# Nanobody variants against a hemerythrin-like protein

The target was a hemerythrin-like domain-containing protein from Betaproteobacteria: MNEIHMPTALLSGVAEMDDQHDRLFNEIVQVKCALLEVAGDHADGLALLSRFAEDLEAHFAWEEEAARAKGIPFDEGHFKEHRKITAFVQAKVGEVSRGECNIPALMVFMERCFETHVAQYDLKLGHDLQAAHAPR

The starting binder was a 120-residue nanobody: QVQLVESGGGLVQAGGSLRLSCAASGSFSQIPLMGWYRQAPGKQREVVATSISEDIIKYADSVKGRFTISRDNDKNTVDLQMNNLKPEDTADYYCRAKVSDRYRELEDYWGQGTQVTVSS

Folding the sequences together gives this model.
């Protein structure tokens, strides 16, 4: 199977969260390939970037709902980061569609931003979700 | 290191069919793009068909409806089924792959090529 997996240090321990993280990171690589492949026609890359934006928003919603369903208050900084990243990616879809985006720089940023978000917020959320399951 | 090995080239009559295959081997985590390119004598190399993942497939206008690209991600192969071949399809056909490994830039690899000759 041709698939990139998140490094062990970035595993939350929640299987569904880790699966979604793997899928999103593989989507970023596919977006990168499509957008950097040939100058002039970004239609397929733009479609993949738009799909990534939708899947990312769905992933963020999943995390927020997972916490709500277990009575865990969702961290306000984490929530604000979800809104900030969503808005950023949506703005970049527009910039790419207008030919106004530095694609190599965007792809490097997206890869690093995603991993940083997982490390800063999602690992803690994963531990909190596991603790809500564990016997006392 | 990634190696691409093409097979399936040869001589075929106009109107005939031929199936090219390319197998990727080596060290990699993902191959986002696999595709086929061709170069006729005296011409520049041109795209024939590309597949990004399994979902995005593109064909050159000159081969649409006649050629079909397919991937087998378990075997890391990409095939090109060429039907209703014409003399103008005569060329060296090259497999291409863009390979990704964790946190690395996409790397391009090319096969050695396989000759397709379509006679009248």
């Amino acid at each position: 199977m041709n698939e990139i997996h998140m490094p062990t240090a970035l595993l939350s321990g929640v299987a569904e969260m880790d699966d979604q993280h793997d899928r999103l990171f593989n989507e970023i690589v596919q977006v990168k390939c499509a957008l950097l492949e040939v100058a002039g026609d970004h239609a397929d890359g733009l479609a993949l970037l738009s799909r990534f934006a939708e899947d990312l928003e769905a992933h963020f919603a999943w995390e927020e709902e997972a916490a709500r369903a277990k009575g865990i208050p969702f961290d306000e900084g984490h929530f604000k980061e979800h809104r900030k990243i969503t808005a950023f990616v949506q703005a970049k879809v527009g910039e790419v569609s207008r030919g106004e985006c530095n694609i190599p720089a965007l792809m490097v940023f997206m890869e690093r931003c995603f991993e940083t978000h997982v490390a800063q917020y999602d690992l803690k959320l994963g531990h909190d979700l596991q603790a809500a399951h564990a016997p006392r | 290191q990634v190696q691409l090995v093409e097979s399936g080239g040869g001589l075929v009559q106009a109107g005939g069919s031929l199936r090219l295959s390319c197998a990727a081997s080596g060290s990699f985590s993902q191959i986002p793009l696999m595709g086929w390119y061709r170069q006729a004598p005296g011409k520049q190399r041109e795209v024939v068909a590309t597949s990004i993942s399994e979902d995005i497939i593109k064909y050159a206008d000159s081969v649409k409806g006649r050629f079909t690209i397919s991937r087998d991600n378990d075997k890391n192969t990409v095939d090109l089924q060429m039907n209703n071949l014409k003399p103008e399809d005569t060329a060296d056909y090259y497999c291409r792959a863009k390979v990704s490994d964790r946190y690395r830039e996409l790397e391009d690899y090319w096969g050695q090529g396989t000759q397709v000759t379509v006679s009248s």

All structures and outcomes here are computed predictions, and none was checked by experiment. Numbering runs sequentially along each chain, not by an antibody scheme.

The nanobody sat against a mostly helical surface. Its CDR1 loop reached from the target's N-terminal segment to the helix carrying Asn26, Val29 and Cys33. In CDR2, Asp55 paired with target Arg51, and Lys58 with target Asp41 and Asp44. In CDR3, Arg96 and Lys98 both formed salt bridges to target Glu37, while Tyr103 lay against target Phe25 and Glu115. Each trial made one mutation in the best design so far, called the incumbent.

Trial 1. I52F, in CDR2, ranked worse than the starting design. Isoleucine had rested on target Ala34. The phenylalanine variant could not be placed reliably on the target, so there were no new contacts to explain the result.

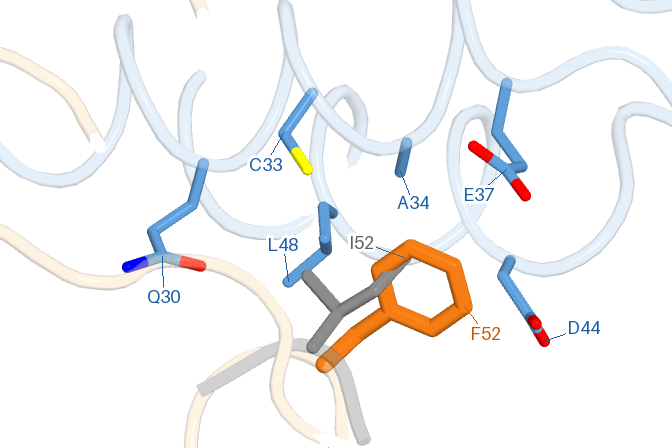
I52F is shown near target Cys33, Ala34, Asp44 and Leu48, with the old side chain gray, the new one orange and target residues blue. Throughout, dashed lines are the polar contacts of just the one model drawn; the text goes by what most predictions agree on, which may be fewer bonds.

Trial 2. I52Y was predicted to stabilize the complex and became the incumbent. Tyrosine kept the contact with target Ala34 and extended to Cys33, Asp44 and Leu48. Elsewhere, binder Arg104 replaced Tyr103 against target Phe25 and gained a salt bridge to target Glu111. The contrast with phenylalanine suggests that the hydroxyl mattered, perhaps by suiting the polar surroundings of Asp44.

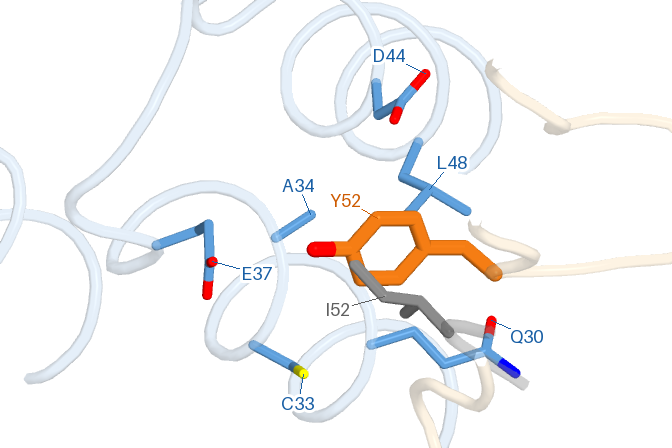
I52Y is shown with target Cys33, Ala34, Asp44 and Leu48.

Trial 3. K58Y, in CDR2, was predicted to be severely damaging. Lysine had formed salt bridges with target Asp41 and Asp44, and the variant had no dependable binding geometry. A neutral ring probably could not replace a positive charge beside these acids.

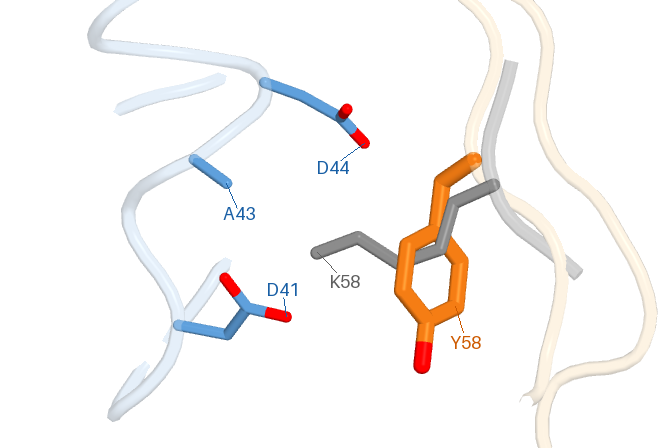
K58Y is shown with target Asp41, Ala43 and Asp44.

Trial 4. Q30K, in CDR1, was computed to be unfavorable. Glutamine had hydrogen-bonded to target Asn26 and touched Ile4 and Val29, whereas lysine merely leaned on Asn26. The salt bridges from binder Lys58 and Arg104 to target Asp44 and Glu111, respectively, also disappeared, which may have added to the cost.

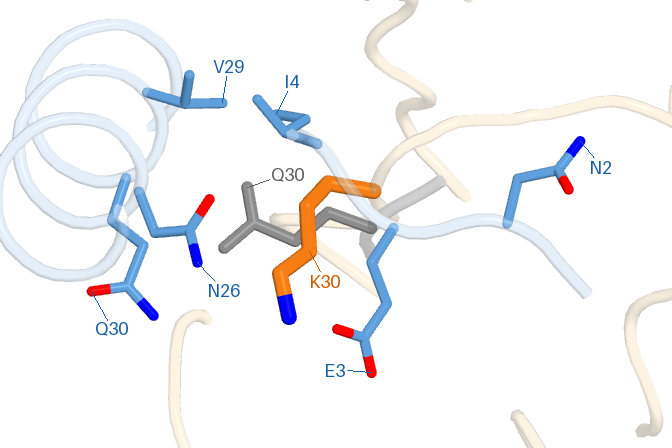
Q30K is shown with target Ile4, Asn26 and Val29.

Trial 5. K98F, in CDR3, ranked far worse than the incumbent. Lysine had lain against target Cys33 while pairing with Glu37. No trustworthy placement emerged with phenylalanine, plausibly because it offered Glu37 no charged partner.

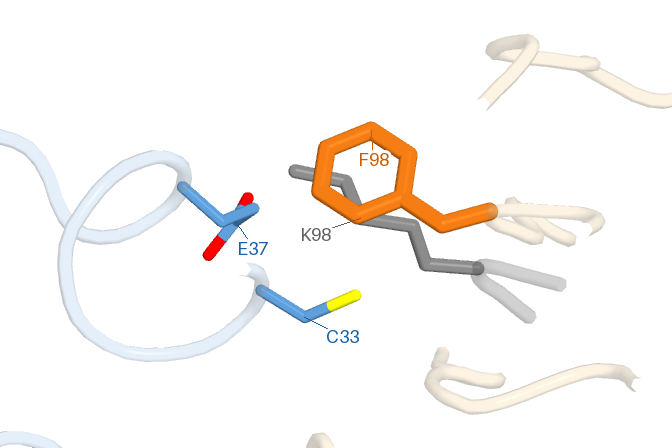
K98F is shown with target Cys33 and Glu37.

Trial 6. R104G, in CDR3, was predicted to be highly advantageous and was carried forward with I52Y. Arginine had contacted target Phe25 and Val29 and formed salt bridges with Glu111 and Glu115. Glycine kept only the backbone hydrogen bond to target Lys32, while binder Gln30 gained a hydrogen bond to the target's own Gln30. These contacts do not readily explain so large a gain. Possibly the charged arginine fitted poorly in a partly hydrophobic site.

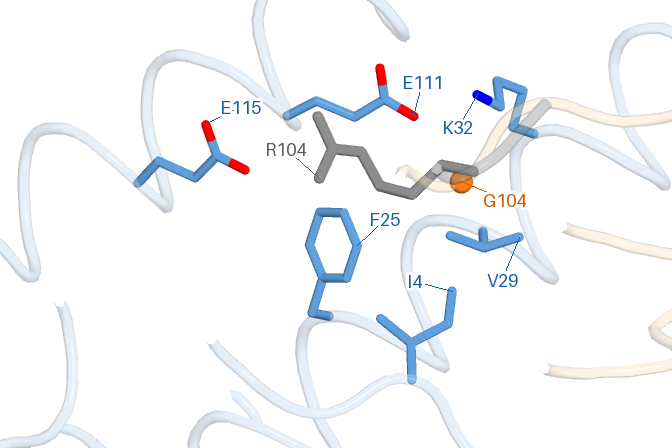
R104G is shown with target Phe25, Val29, Lys32, Glu111 and Glu115.

Trial 7. S53T, in CDR2, was predicted to be tolerated, ranking about the same, and the incumbent stayed. Serine had only grazed target Arg51, and threonine brushed target Gln30, Leu48 and Arg51 just as lightly. The extra methyl group apparently found little to grip.

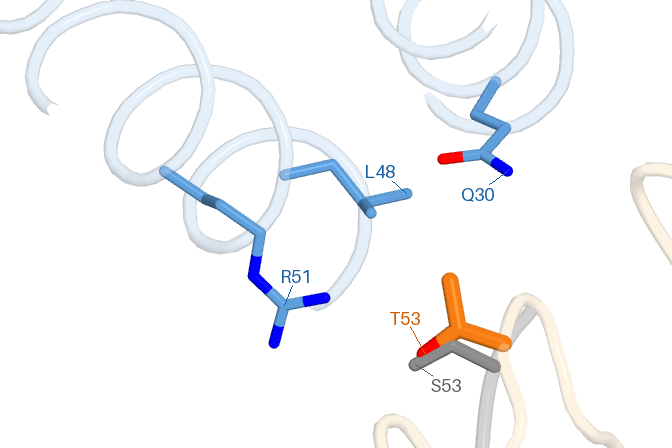
S53T is shown with target Gln30, Leu48 and Arg51.

Trial 8. Q30K, now made alongside Gly104, was predicted to destabilize the complex greatly. Glutamine's hydrogen bonds to target Asn26 and Gln30 gave way to a salt bridge with Asp22 and contact with His5 and Asn26. Binder Ser29 also lost its backbone hydrogen bond to target Glu3. The new charge pair seemingly did not repay the lost bonds.

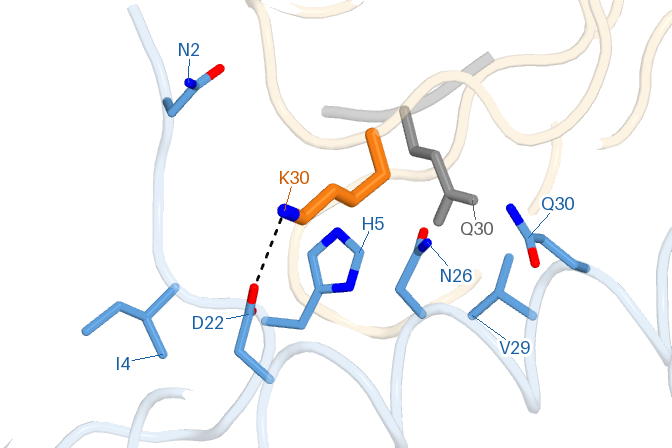
Q30K is shown with target His5, Asp22, Asn26 and Gln30.

Trial 9. With D55Q, in CDR2, the nanobody was predicted to bind much more weakly. The salt bridge to target Arg51 became a hydrogen bond, the nanobody shifted, and binder Ser29 lost its backbone link to target Glu3. The negative charge likely helped hold the binder in position.

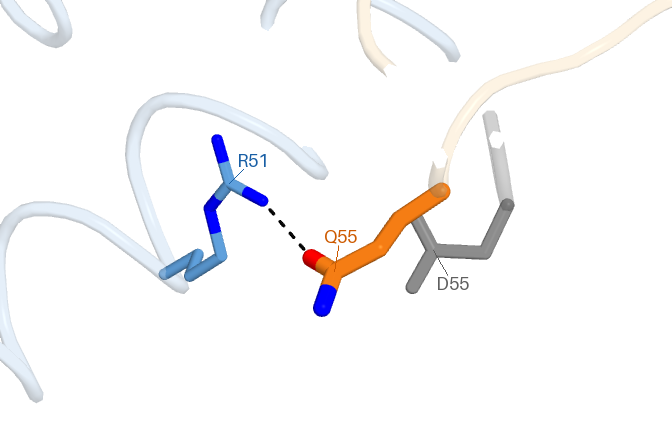
D55Q is shown with target Arg51.

Trial 10. I56Y, in CDR2, ranked worse. Tyrosine preserved isoleucine's contacts with target Asp44 and Leu48, reached Ala47 and hydrogen-bonded to Asp44. However, binder Lys58 lost its salt bridge to target Asp41, and the hydrogen bond between the two chains' Gln30 residues vanished. Accommodating the ring may have cost more than it added.

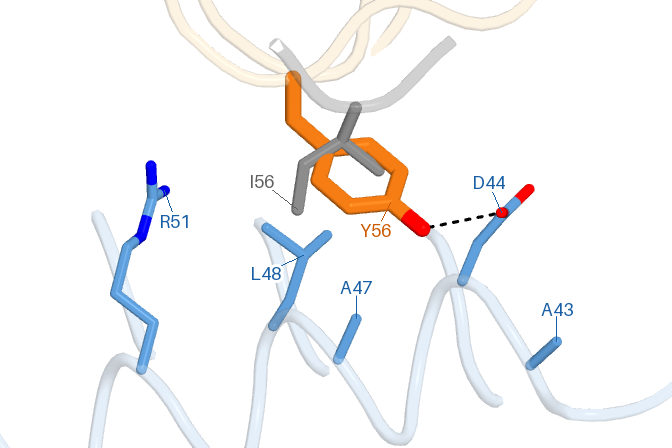
I56Y is shown with target Asp44, Ala47 and Leu48.

Trial 11. G104F was computed to be favorable and joined Tyr52 in the new incumbent. The backbone hydrogen bond to target Lys32 remained, and the ring settled against target Phe25, Ile28, Val29 and Phe114, along with Glu111 and Glu115. CDR1 adjusted too, with Ser29 bonding to the backbone of target His5 instead of Glu3. Since glycine had outranked arginine, the site seemed to reward bulk when it was hydrophobic.

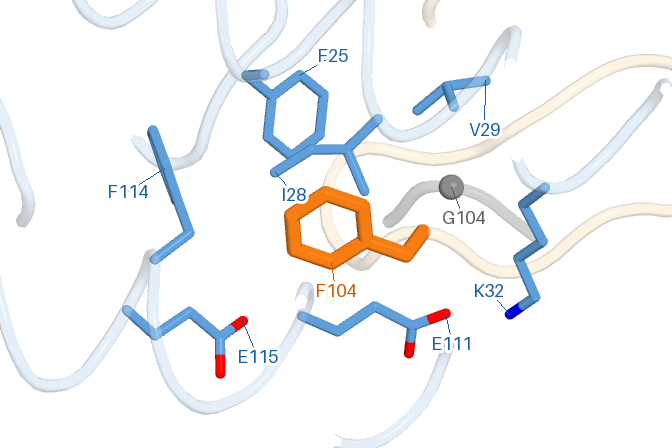
G104F is shown with target Phe25, Ile28, Val29 and Phe114.

Trial 12. P32L, in CDR1, was predicted to be very damaging. Proline had nestled against target Val29, Gln30 and Cys33, and the leucine variant gave no reliable arrangement of the complex. Proline's compact shape, or its stiffening of the loop, may have been needed here.

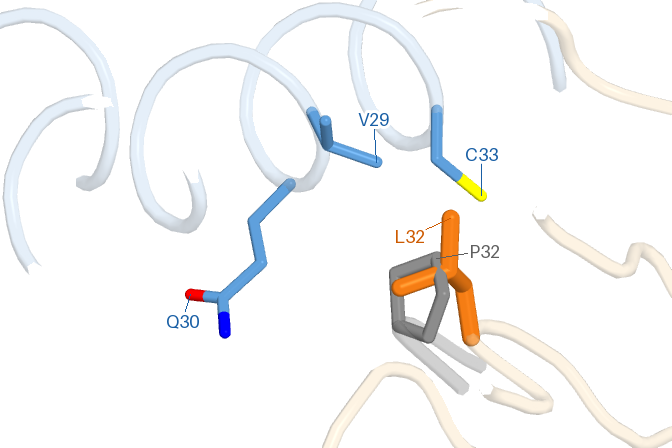
P32L is shown with target Val29, Gln30 and Cys33.

Trial 13. R96K, in CDR3, was predicted to destabilize the complex. Lysine retained the salt bridge to target Glu37, but nearby packing changed: binder Tyr52 traded target Asp44 for Val38, and binder Pro32 left target Gln30. Charge alone appeared insufficient, perhaps because arginine's longer reach and broad tip set a better geometry.

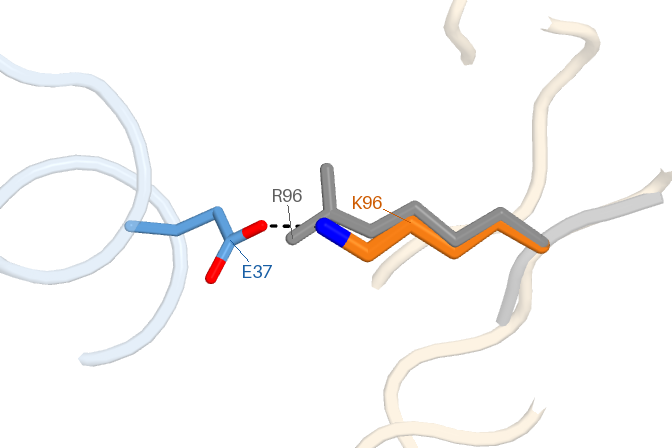
R96K is shown with target Glu37.

Trial 14. K98Y was computed to be strongly unfavorable. Tyrosine still touched target Cys33 and hydrogen-bonded to the backbone of Glu37, but that glutamate lost its salt bridges to both binder positions 96 and 98. Together with K98F, this pointed to a need for positive charge here.

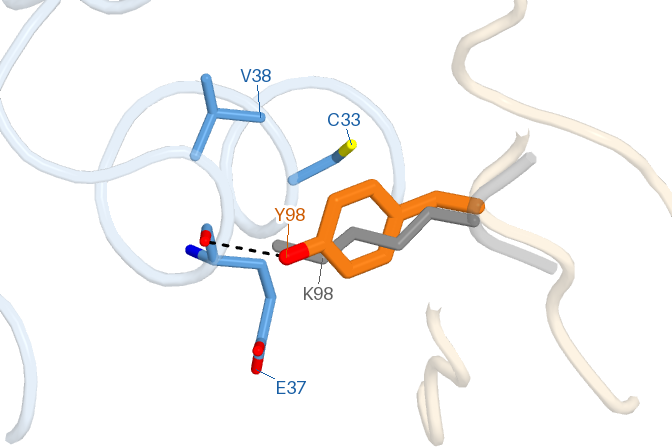
K98Y is shown with target Cys33, Glu37 and Val38.

Trial 15. S100R, in CDR3, gave a design predicted to bind more weakly. Serine had scarcely reached target Val29, whereas arginine lay on Phe25 and Val29 and bonded to the backbone of His5. Although new hydrogen bonds formed elsewhere, those from binder Ser29 to target His5 and from binder Arg102 to target Ile4 were lost, and binder Gln30 switched to the backbone of target Asn26. Arginine probably disturbed an existing network.

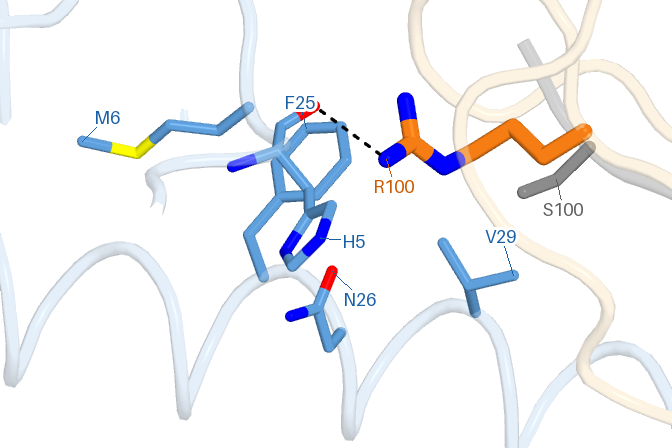
S100R is shown with target His5, Phe25, Asn26 and Val29.

Trial 16. S29Q, in CDR1, ranked worse than the incumbent. Serine's side chain had hydrogen-bonded to the backbone of target His5, while glutamine bonded to that residue through its own backbone. Binder Phe104 also lost touch with target Phe114. These changes apparently outweighed relief of a close approach between the negative charges of binder Glu105 and target Glu111.

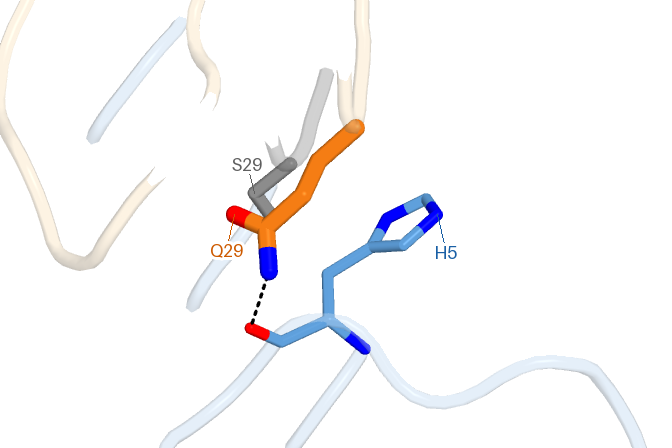
S29Q is shown with target His5.

The best design overall came from trial 11. It carried I52Y and R104F relative to the start and ranked far better than it: QVQLVESGGGLVQAGGSLRLSCAASGSFSQIPLMGWYRQAPGKQREVVATSYSEDIIKYADSVKGRFTISRDNDKNTVDLQMNNLKPEDTADYYCRAKVSDRYFELEDYWGQGTQVTVSS

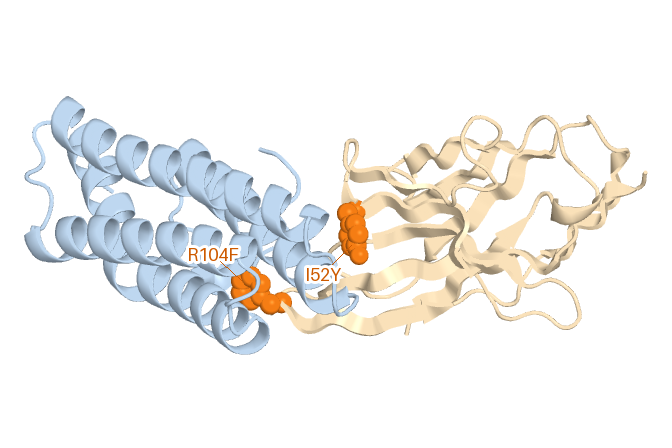
The final complex is shown with the target pale blue, the binder pale orange, and the side chains changed by I52Y and R104F as orange spheres.

For this target, the predictions favor a binder that matches its charges: Asp55 facing target Arg51, Lys58 facing target Asp41 and Asp44, and Arg96 with Lys98 facing target Glu37. They also favor two aromatic side chains, Tyr52 over target Cys33, Ala34 and Asp44, and Phe104 on the hydrophobic patch of target Phe25, Ile28, Val29 and Phe114. In CDR1, they prefer a small hydrogen-bonding serine at 29, a neutral glutamine at 30 and proline at 32. Binder position 53 accepted serine or threonine.

The predictions argue most firmly against neutral replacements at binder positions 55, 58 and 98, leucine at 32 and lysine at 30. They also disfavor arginine at 100 or 104, tyrosine at 56, and even close substitutes such as lysine at 96 or phenylalanine at 52. An added contact is best judged alongside what it displaces.